The starting design was an antibody Fv modelled against a fibronectin-binding protein from Paracoccaceae, or possibly one domain of it. It lay across a face of the target made mostly of strands, with both of its chains in contact. All structures and all changes in binding came from computation, and none was checked by measurement.

Target sequence: MDKFRRGMLVALAALPLVQGAQAQGVGLSGAYVAYGLNPDGSAYQGDVTIIHAGQSVAMTWRIGNDTYRGEGTLEGRVLSVNWGDGQPVIYVVMPNGALHGTWADGTALEKLVPD

Starting design: VH: EVQLVQSGAEVKKPGASVKVSCKASGYTITYQDTYWVRQAPGQGLEWIGEIETIKGWTNFNEKFKSRATLTVDTSTSTAYLELSSLRSEDTAVYYCARFPFESYWGQGTLVTVSS VL: DIQMTQSPSSLSASVGDRVTITCKASQNVYSWLAWFQQKPGKAPKGLIYSASKLYSGVPSRFSGSGSGTDFTLTISSLQPEDFATYYCQQQRYVPYTFGQGTKVEIK

Backbone model:
Amino acid sequence: MDKFRRGMLVALAALPLVQGAQAQGVGLSGAYVAYGLNPDGSAYQGDVTIIHAGQSVAMTWRIGNDTYRGEGTLEGRVLSVNWGDGQPVIYVVMPNGALHGTWADGTALEKLVPD
Amino acid sequence: EVQLVQSGAEVKKPGASVKVSCKASGYTITYQDTYWVRQAPGQGLEWIGEIETIKGWTNFNEKFKSRATLTVDTSTSTAYLELSSLRSEDTAVYYCARFPFESYWGQGTLVTVSS
Amino acid sequence: DIQMTQSPSSLSASVGDRVTITCKASQNVYSWLAWFQQKPGKAPKGLIYSASKLYSGVPSRFSGSGSGTDFTLTISSLQPEDFATYYCQQQRYVPYTFGQGTKVEIK
């Protein structure tokens, strides 16, 4: 539960989205589609799976014919994943369950949309 | 306690197939990946391939890709390796392992291929 | 395929010795390097993942270091139960290749 996440919060009609993704208490595990921009601005798309237990996260990307793996931690709404390119990918967990992130030291972008 | 139990030793003739099972207890297989490793007598370790359970993605050592099939039955928490067109050099102990986060290994299954 | 070369292939040491095993990858694998211990007749046991992180239950006398192409497993004070063969494995690029192994024998 990060400082901005809430479990079973009693929601007023205008619930501030302090709650985590659709997965309050369920976590981030599942399949996602990745939409990204490389550092040079070229676009890519791929598939991602996430395994989430406690604060620990393991990710697998399949982009084209390539497979990448990452391991990281979720602290609050911020997911930091080491995937082996020297710099982590950093995501913010959005209220709708998507993950919005950056990699290559902030020069590249990636959005993960639940599949 | 987490335990991986593999099927028993097999003796096969060249050209046959073998199917080795790897059953997990103490956790749900749906959020882990299984990889398979073999070890010929007196030799080192050789990675065969892996299967992740969320999307069913597989990766293979190209050496085995045409002859190996990996499957997972989540209802029984059992992973399977099937290796076809066996040759004498396929004689080895076959191990399953599960990740991420922990390193769990099965006890190994000796497959002997002899004419 | 990425070739993983361990040094030495075997060594003899006494209980209490500091033991160092190196592993060299033929190309950059970043920090995606694991170490395994295997005793005769037994399955491998994970010691280290991500170059330097210990698996749960692994004694703190084991440590890993390195990145890129050069990696080291250190046993700070060798114990009788550490008599085994040790393998590195790169986990960055398919196929995830193992080193040839280092046999540690007690004098």
């Amino acid at each position: 539960m990060d400082k901005f996440r809430r479990g079973m919060l009693v929601a007023l009609a205008a619930l501030p989205l302090v709650q985590g993704a659709q997965a309050q208490g369920v976590g981030l595990s599942g399949a996602y589609v990745a939409y990204g921009l490389n550092p040079d601005g070229s676009a890519y798309q791929g598939d991602v799976t996430i395994i989430h237990a406690g604060q620990s996260v393991a990710m697998t990307w399949r982009i084209g014919n390539d497979t990448y793996r990452g391991e990281g931690t979720l602290e609050g709404r911020v997911l930091s994943v080491n995937w082996g390119d020297g710099q982590p990918v950093i995501y913010v967990v959005m209220p709708n369950g998507a993950l919005h992130g950056t990699w290559a030291d902030g020069t590249a972008l990636e959005k993960l949309v639940p599949d | 306690e987490v335990q991986l139990v593999q099927s028993g030793a097999e003796v096969k003739k060249p050209g046959a197939s073998v199917k080795v099972s790897c059953k997990a207890s103490g956790y749900t297989i749906t959020y882990q990946d299984t990889y398979w490793v073999r070890q010929a007598p007196g030799q080192g370790l050789e990675w065969i391939g892996e299967i992740e359970t969320i999307k069913g993605w597989t990766n293979f050592n190209e050496k085995f890709k045409s002859r190996a099939t990996l499957t997972v039955d989540t209802s029984t928490s059992t992973a399977y390796l099937e290796l076809s067109s066996l040759r004498s050099e396929d004689t080895a102990v076959y191990y399953c392992a599960r990740f991420p986060f922990e390193s769990y290994w099965g006890q190994g299954t000796l497959v002997t291929v002899s004419s | 395929d990425i070739q993983m070369t361990q040094s030495p292939s075997s060594l003899s040491a006494s209980v209490g010795d500091r033991v160092t095993i190196t592993c060299k990858a033929s190309q950059n694998v970043y920090s995606w390097l694991a170490w395994f211990q295997q005793k005769p007749g037994k399955a491998p046991k994970g010691l280290i993942y991500s170059a330097s992180k210990l698996y749960s239950g692994v004694p703190s006398r084991f440590s890993g270091s390195g990145s890129g192409t050069d990696f080291t497993l250190t046993i700070s004070s060798l114990q009788p139960e550490d008599f085994a063969t040790y393998y590195c494995q790169q986990q960055r690029y398919v196929p995830y290749t193992f080193g040839q192994g280092t046999k540690v024998e007690i004098k």

Numbering ran sequentially along each chain. Binder residues are marked heavy-chain or light-chain, and all others belong to the target. Heavy-chain I54, K55 and W57, in CDR-H2, covered the strands around A31 and T49, while heavy-chain P100 and F101, in CDR-H3, rested on I51 and A58. Heavy-chain D33 and E50 formed salt bridges with R69. The light chain met E71 and the loop containing G84 and D85. Each candidate was compared with its parent, the best design up to that point.

The first candidate replaced Y with I at heavy-chain position 31 and E with D at heavy-chain position 52. The tyrosine had touched S29 and the glutamate T49. This variant showed poorer predicted binding. It could not be placed reliably on the target, so its contacts were unknown. Both new side chains were shorter and may have fallen out of reach of their partners, but their effects could not be separated.

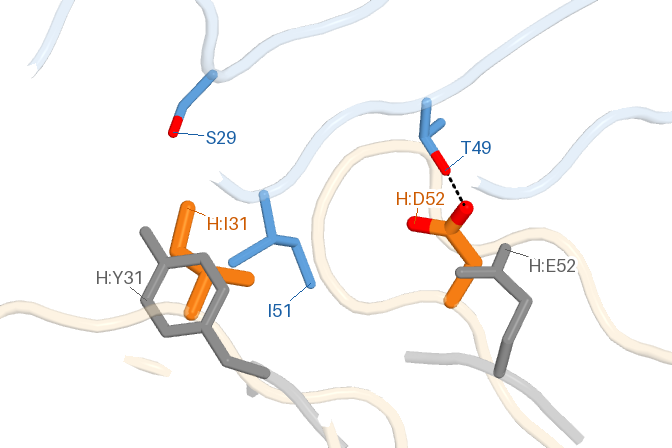
Heavy-chain Y to I at position 31 and E to D at position 52 near S29, T49 and I51, with old side chains gray, new ones orange and target residues blue. In every panel, a dashed line is a polar contact in that particular model; the text counts only contacts that most of the models share.

The next candidate combined P to N at heavy-chain position 100 with S to R at light-chain position 50. The proline had lain against I51 and A58, and the serine had hydrogen-bonded to E71. When these replacements were made, predicted binding went down. No dependable binding mode emerged. Asparagine may have suited the nonpolar patch poorly, or arginine may have been too bulky for the serine's place despite the acidic partner.

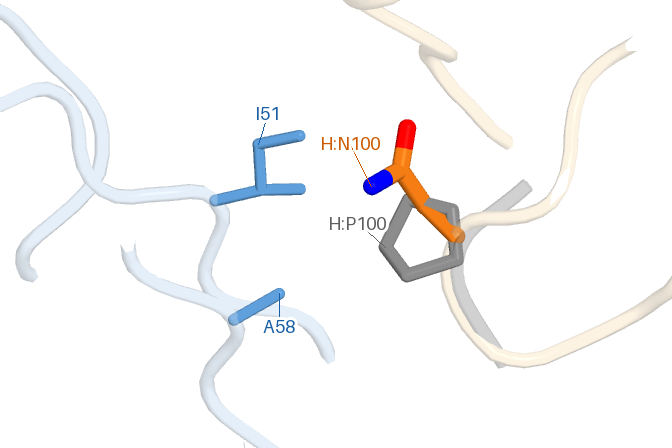
Heavy-chain P to N at position 100, beside I51 and A58.

Heavy-chain I54, which contacted G30, A31 and T49, was then changed to V. With this replacement applied, binding was predicted to be reduced, and the position of the binder became uncertain. Valine is one methylene group shorter, which suggested that the full length of isoleucine was needed to meet these small residues.

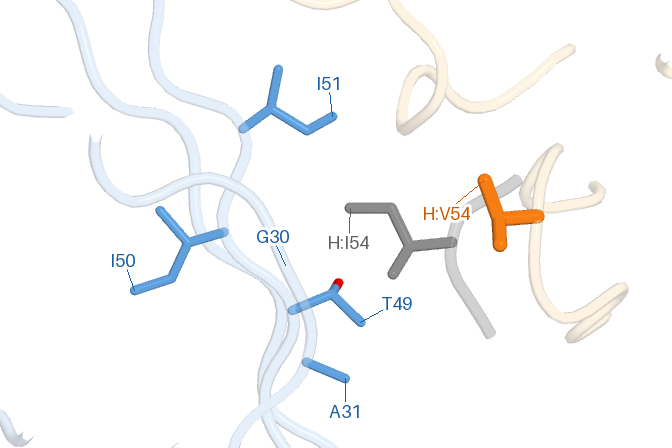
Heavy-chain I to V at position 54, laid onto the parent's pose near G30, A31 and T49.

F to G at heavy-chain position 101 removed a ring that had spanned I51, A53, S56, V57 and A58. The predicted effect on target engagement was a reduction relative to the parent. The model offered no trustworthy placement. Glycine probably left this largely nonpolar patch uncovered, and may also have loosened CDR-H3.

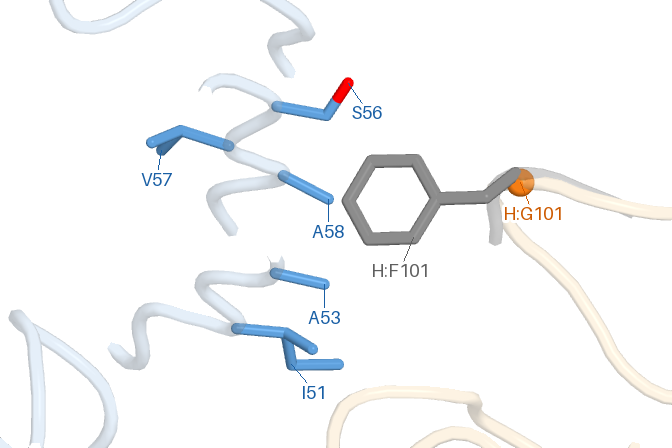
Heavy-chain F to G at position 101, laid onto the parent's pose near I51, A53, S56, V57 and A58.

Light-chain Q91, in CDR-L3, had no persistent contact with the target and was replaced with R. This left the Fv a stronger predicted binder, and the candidate became the parent. The arginine made no persistent contact in this model either, so the contacts did not explain the gain.

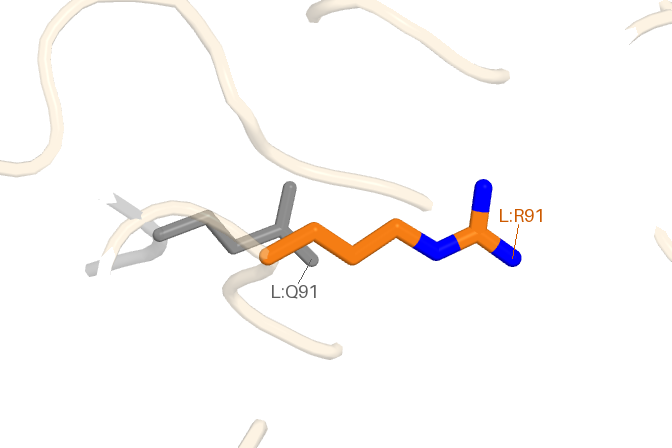
Light-chain Q to R at position 91, with no target residue close enough to draw.

I to V at heavy-chain position 54 was tried on this new parent, where the isoleucine still lay against G30, A31 and T49. The variant showed poorer predicted binding and again lacked a reliable placement. The same result in both backgrounds supported the inference that this site needed the longer side chain.

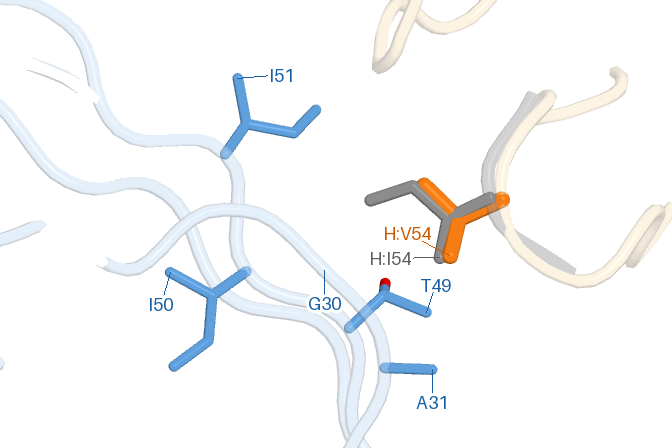
Heavy-chain I to V at position 54, near G30, A31, T49 and I51.

Another candidate paired D to I at heavy-chain position 33 with V to N at light-chain position 94. The aspartate had formed a salt bridge with R69, whereas the valine had no regular partner. When both replacements were made, predicted binding rose greatly, and both were carried forward. Heavy-chain I33 settled against I51, while light-chain N94 stayed clear of the target. Heavy-chain Y31 also reached I51 and light-chain W32 reached N82, although heavy-chain K55 lost A31. Nonpolar cover for I51 may have been worth more than a second acid at R69, but neither replacement was tested alone.

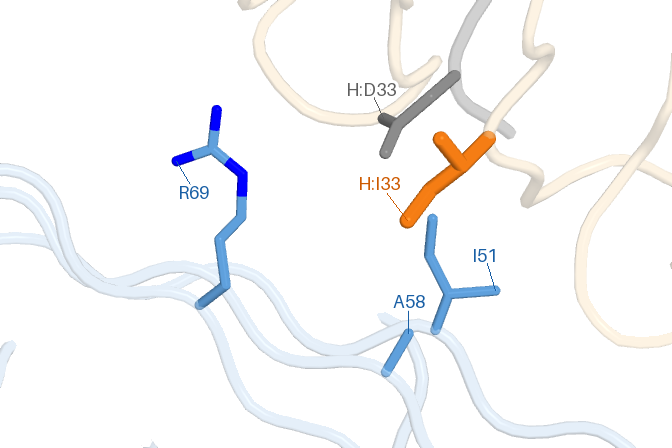
Heavy-chain D to I at position 33, among I51, A58 and R69.

Light-chain R92, which formed a salt bridge with D85 in the parent, was changed to L. With leucine in place, binding was predicted to be roughly maintained, and the parent was kept. The leucine found no lasting contact. The salt bridge apparently contributed little, as is common for charge pairs that compete with water.

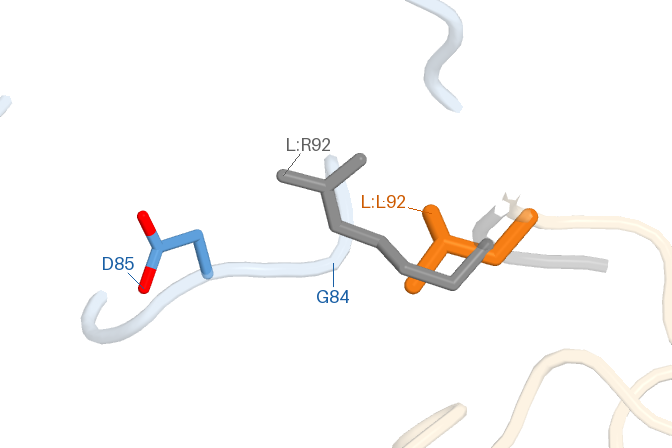
Light-chain R to L at position 92, beside G84 and D85.

Y to F at light-chain position 49 removed the hydroxyl from a framework residue that only grazed E71. Predicted target engagement was comparable to that of the parent, which was retained. The phenylalanine brushed E71 in the same way, and light-chain W32 lost its contact with N82. The hydroxyl seemed dispensable in this background.

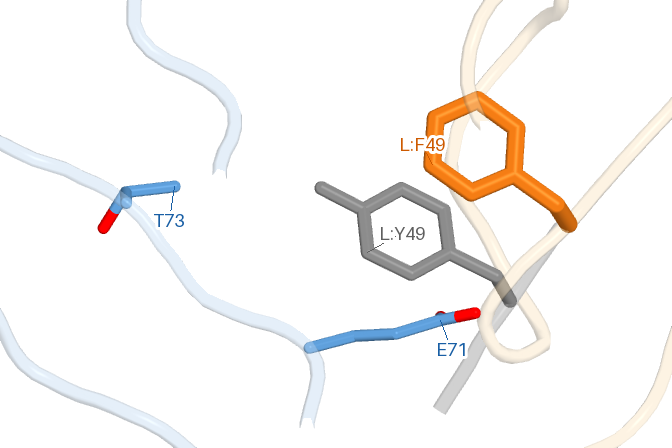
Light-chain Y to F at position 49, near E71 and T73.

Light-chain Y30, resting against G84 and D85, was replaced with E. This left the Fv an about equally good predicted binder, and the replacement was not adopted. The glutamate touched G84 but not D85, and light-chain W32 lost N82. Meanwhile, heavy-chain P100 gained contact with A58, and light-chain R92 hydrogen-bonded to the G84 backbone. These small adjustments may have offset one another.

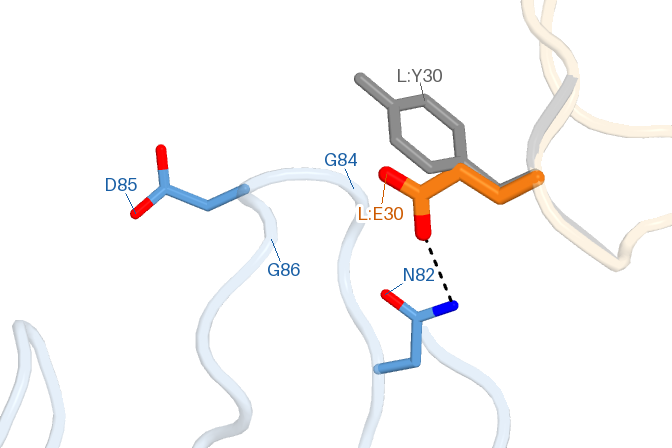
Light-chain Y to E at position 30, with the parent laid onto the new pose near N82, G84, D85 and G86.

Y to N at light-chain position 96 shortened a residue that had hydrogen-bonded to R69 at the start but only skimmed it in the parent. The variant showed essentially unchanged predicted binding and was set aside. The asparagine made no consistent contact, suggesting that the tyrosine's marginal one had been worth little.

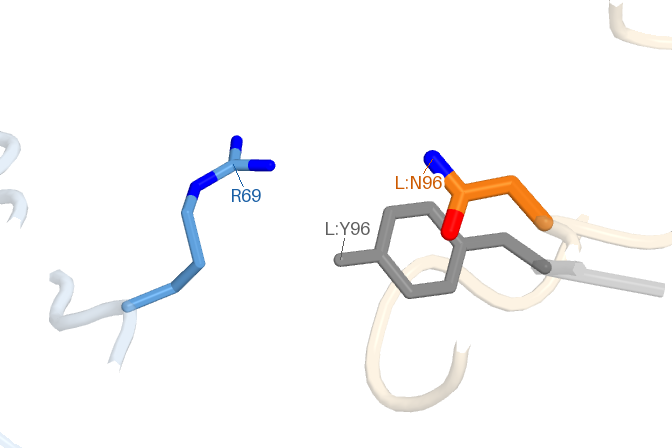
Light-chain Y to N at position 96, near R69.

Heavy-chain N59, also in marginal contact with R69, was changed to G. When this side chain was removed, predicted binding stayed about level, and the parent remained. The glycine had no stable partner, and the binder shifted on the target. The asparagine may thus have influenced placement without adding much predicted strength.

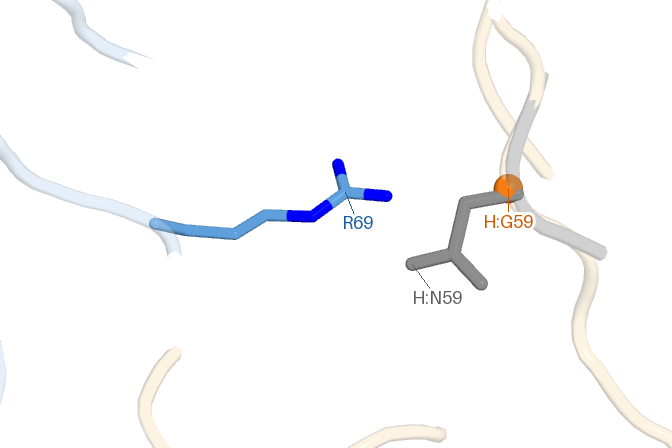
Heavy-chain N to G at position 59, near R69.

By this stage light-chain R91 formed a salt bridge with E71, and a candidate replaced it with Y. With this replacement applied, binding was expected to be about maintained, so arginine was kept. The tyrosine hydrogen-bonded to E71, while heavy-chain Y31 gained G30 and heavy-chain K55 regained A31. A long hydrogen-bond donor appeared to serve here with or without a positive charge.

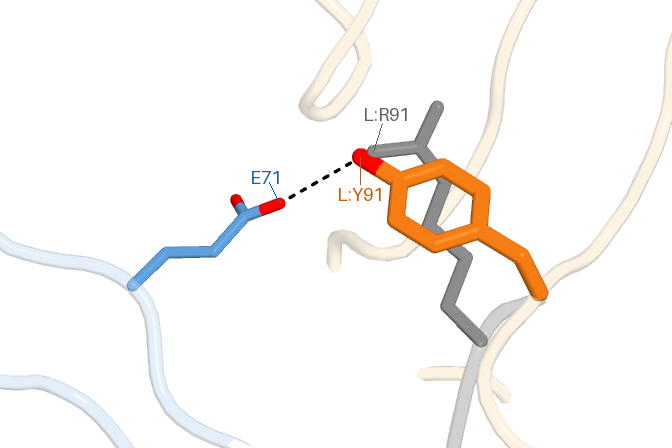
Light-chain R to Y at position 91, beside E71.

W to F at light-chain position 32 altered a residue that lay against R69, G70, E71, N82 and W83 and hydrogen-bonded to the G84 backbone. Predicted target engagement improved, and this candidate became the parent. The phenylalanine kept G70, E71, N82 and W83 but released R69 and G84. Light-chain Y30 took over the hydrogen bond to G84 and left D85. Heavy-chain K55 gained A31 and heavy-chain P100 gained A58, while heavy-chain Y31 lost I51. The smaller ring may have let both chains seat more comfortably.

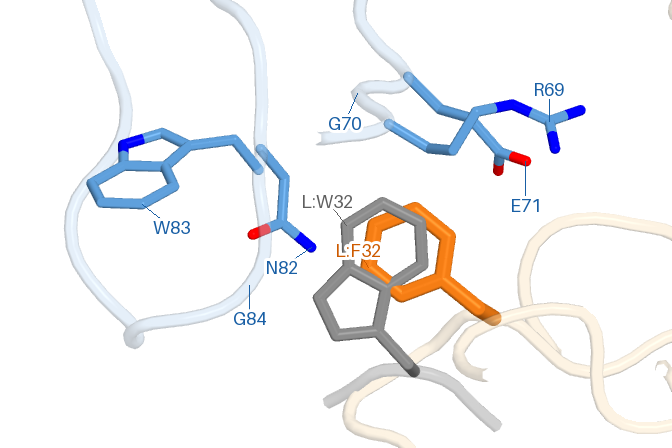
Light-chain W to F at position 32, among R69, G70, E71, N82, W83 and G84.

A further candidate combined Y to T at heavy-chain position 31 with F to Y at light-chain position 32. The tyrosine had touched S29, and the phenylalanine G70, E71, N82 and W83. The pair left the Fv a much weaker predicted binder and was discarded. The threonine still touched S29. Light-chain Y32 hydrogen-bonded to the backbones of R69 and W83 and lay against W83 and G84, but hydrogen bonds from light-chain Y30 to G84 and light-chain S31 to N82 disappeared. The added hydroxyl may have pulled the ring from its seat, although losing the heavy-chain aromatic ring could also have been responsible.

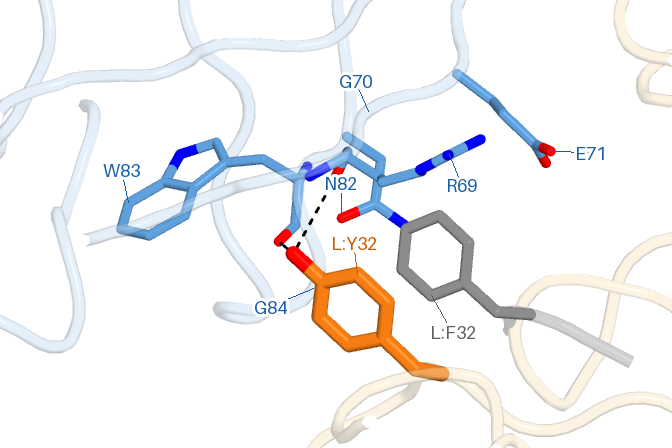
Light-chain F to Y at position 32, near R69, E71, N82, W83 and G84.

Heavy-chain F99, in CDR-H3, made no sustained contact with the target and was replaced with G. This variant showed better predicted binding and became the parent. The glycine made no sustained contact either, leaving the gain unexplained by contacts. One possibility was that removing the ring freed the neighbouring heavy-chain P100 and F101 to fit their patch.

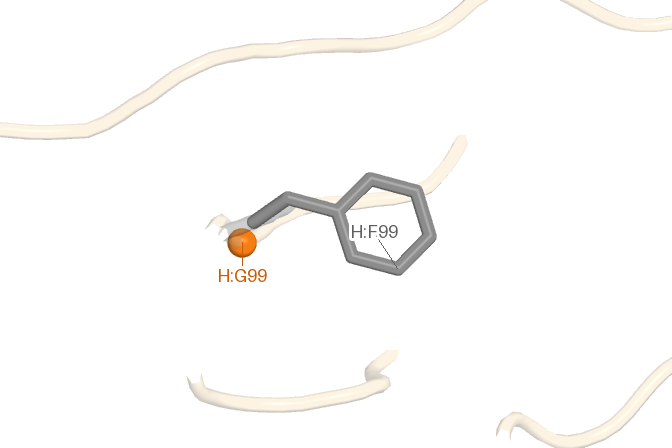
Heavy-chain F to G at position 99, with no target residue close enough to draw.

Y to F at light-chain position 30 removed the hydroxyl from a ring that lay against G84 and D85 in this parent. When the replacement was made, predicted binding stayed about the same, and tyrosine was retained. The phenylalanine kept both contacts. Together with the earlier glutamate result, this suggested a tolerant position.

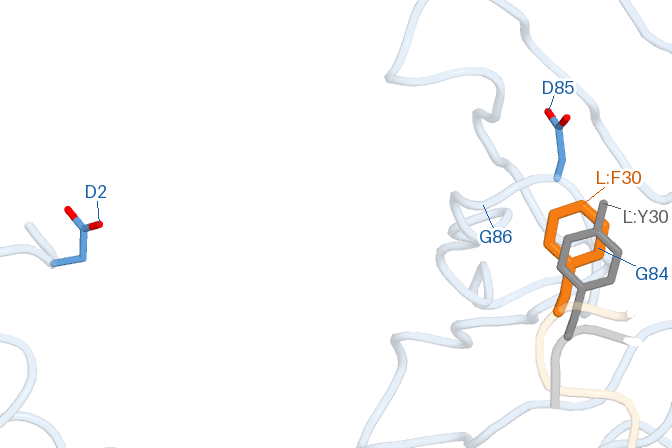
Light-chain Y to F at position 30, near G84, D85 and G86.

The best design overall was therefore the parent that introduced heavy-chain G99. It carried D to I at position 33 and F to G at position 99 in the heavy chain, and W to F at position 32, Q to R at position 91 and V to N at position 94 in the light chain. Its predicted binding was far better than that of the starting design, and its interface was modelled with confidence.

Final design: VH: EVQLVQSGAEVKKPGASVKVSCKASGYTITYQITYWVRQAPGQGLEWIGEIETIKGWTNFNEKFKSRATLTVDTSTSTAYLELSSLRSEDTAVYYCARGPFESYWGQGTLVTVSS VL: DIQMTQSPSSLSASVGDRVTITCKASQNVYSFLAWFQQKPGKAPKGLIYSASKLYSGVPSRFSGSGSGTDFTLTISSLQPEDFATYYCQQRRYNPYTFGQGTKVEIK

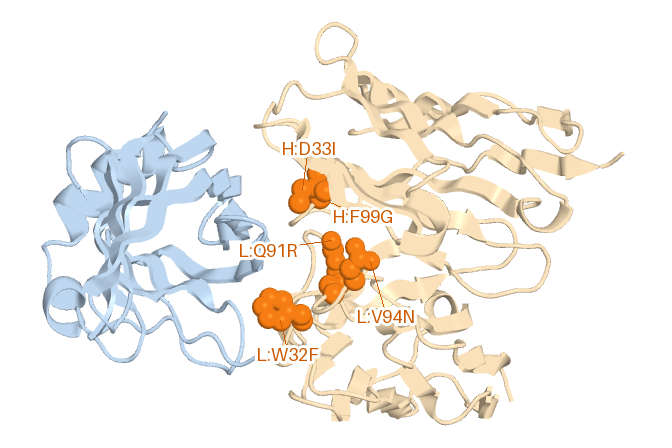
The whole final complex, with the target pale blue, the binder pale orange and side chains that differ from the start shown as orange spheres.

Taken together, the predictions favored nonpolar cover for the target's strands. Heavy-chain F101 spanned the patch from I51 to A58, supported by heavy-chain P100, I33 and Y31, and heavy-chain I54 filled the site at G30, A31 and T49. Heavy-chain W57 covered the area around T49, T60 and R62, and salt bridges joined heavy-chain E50 to R69 and heavy-chain K55 to D115, though these residues were never varied. In the light chain, the predictions favored phenylalanine over tryptophan at position 32, against E71 and W83, and a long donor such as arginine or tyrosine at position 91, while light-chain S50 hydrogen-bonded to E71. Glycine was preferred to phenylalanine at heavy-chain position 99. Light-chain positions 30, 49, 92 and 96 and heavy-chain position 59 tolerated the replacements tried. The clearest changes to avoid were shortening heavy-chain I54 and removing the ring of heavy-chain F101. The predictions also argued for caution with smaller residues at heavy-chain positions 31 and 52, asparagine at heavy-chain position 100, arginine at light-chain position 50 and tyrosine at light-chain position 32, each of which was tested only as part of a pair.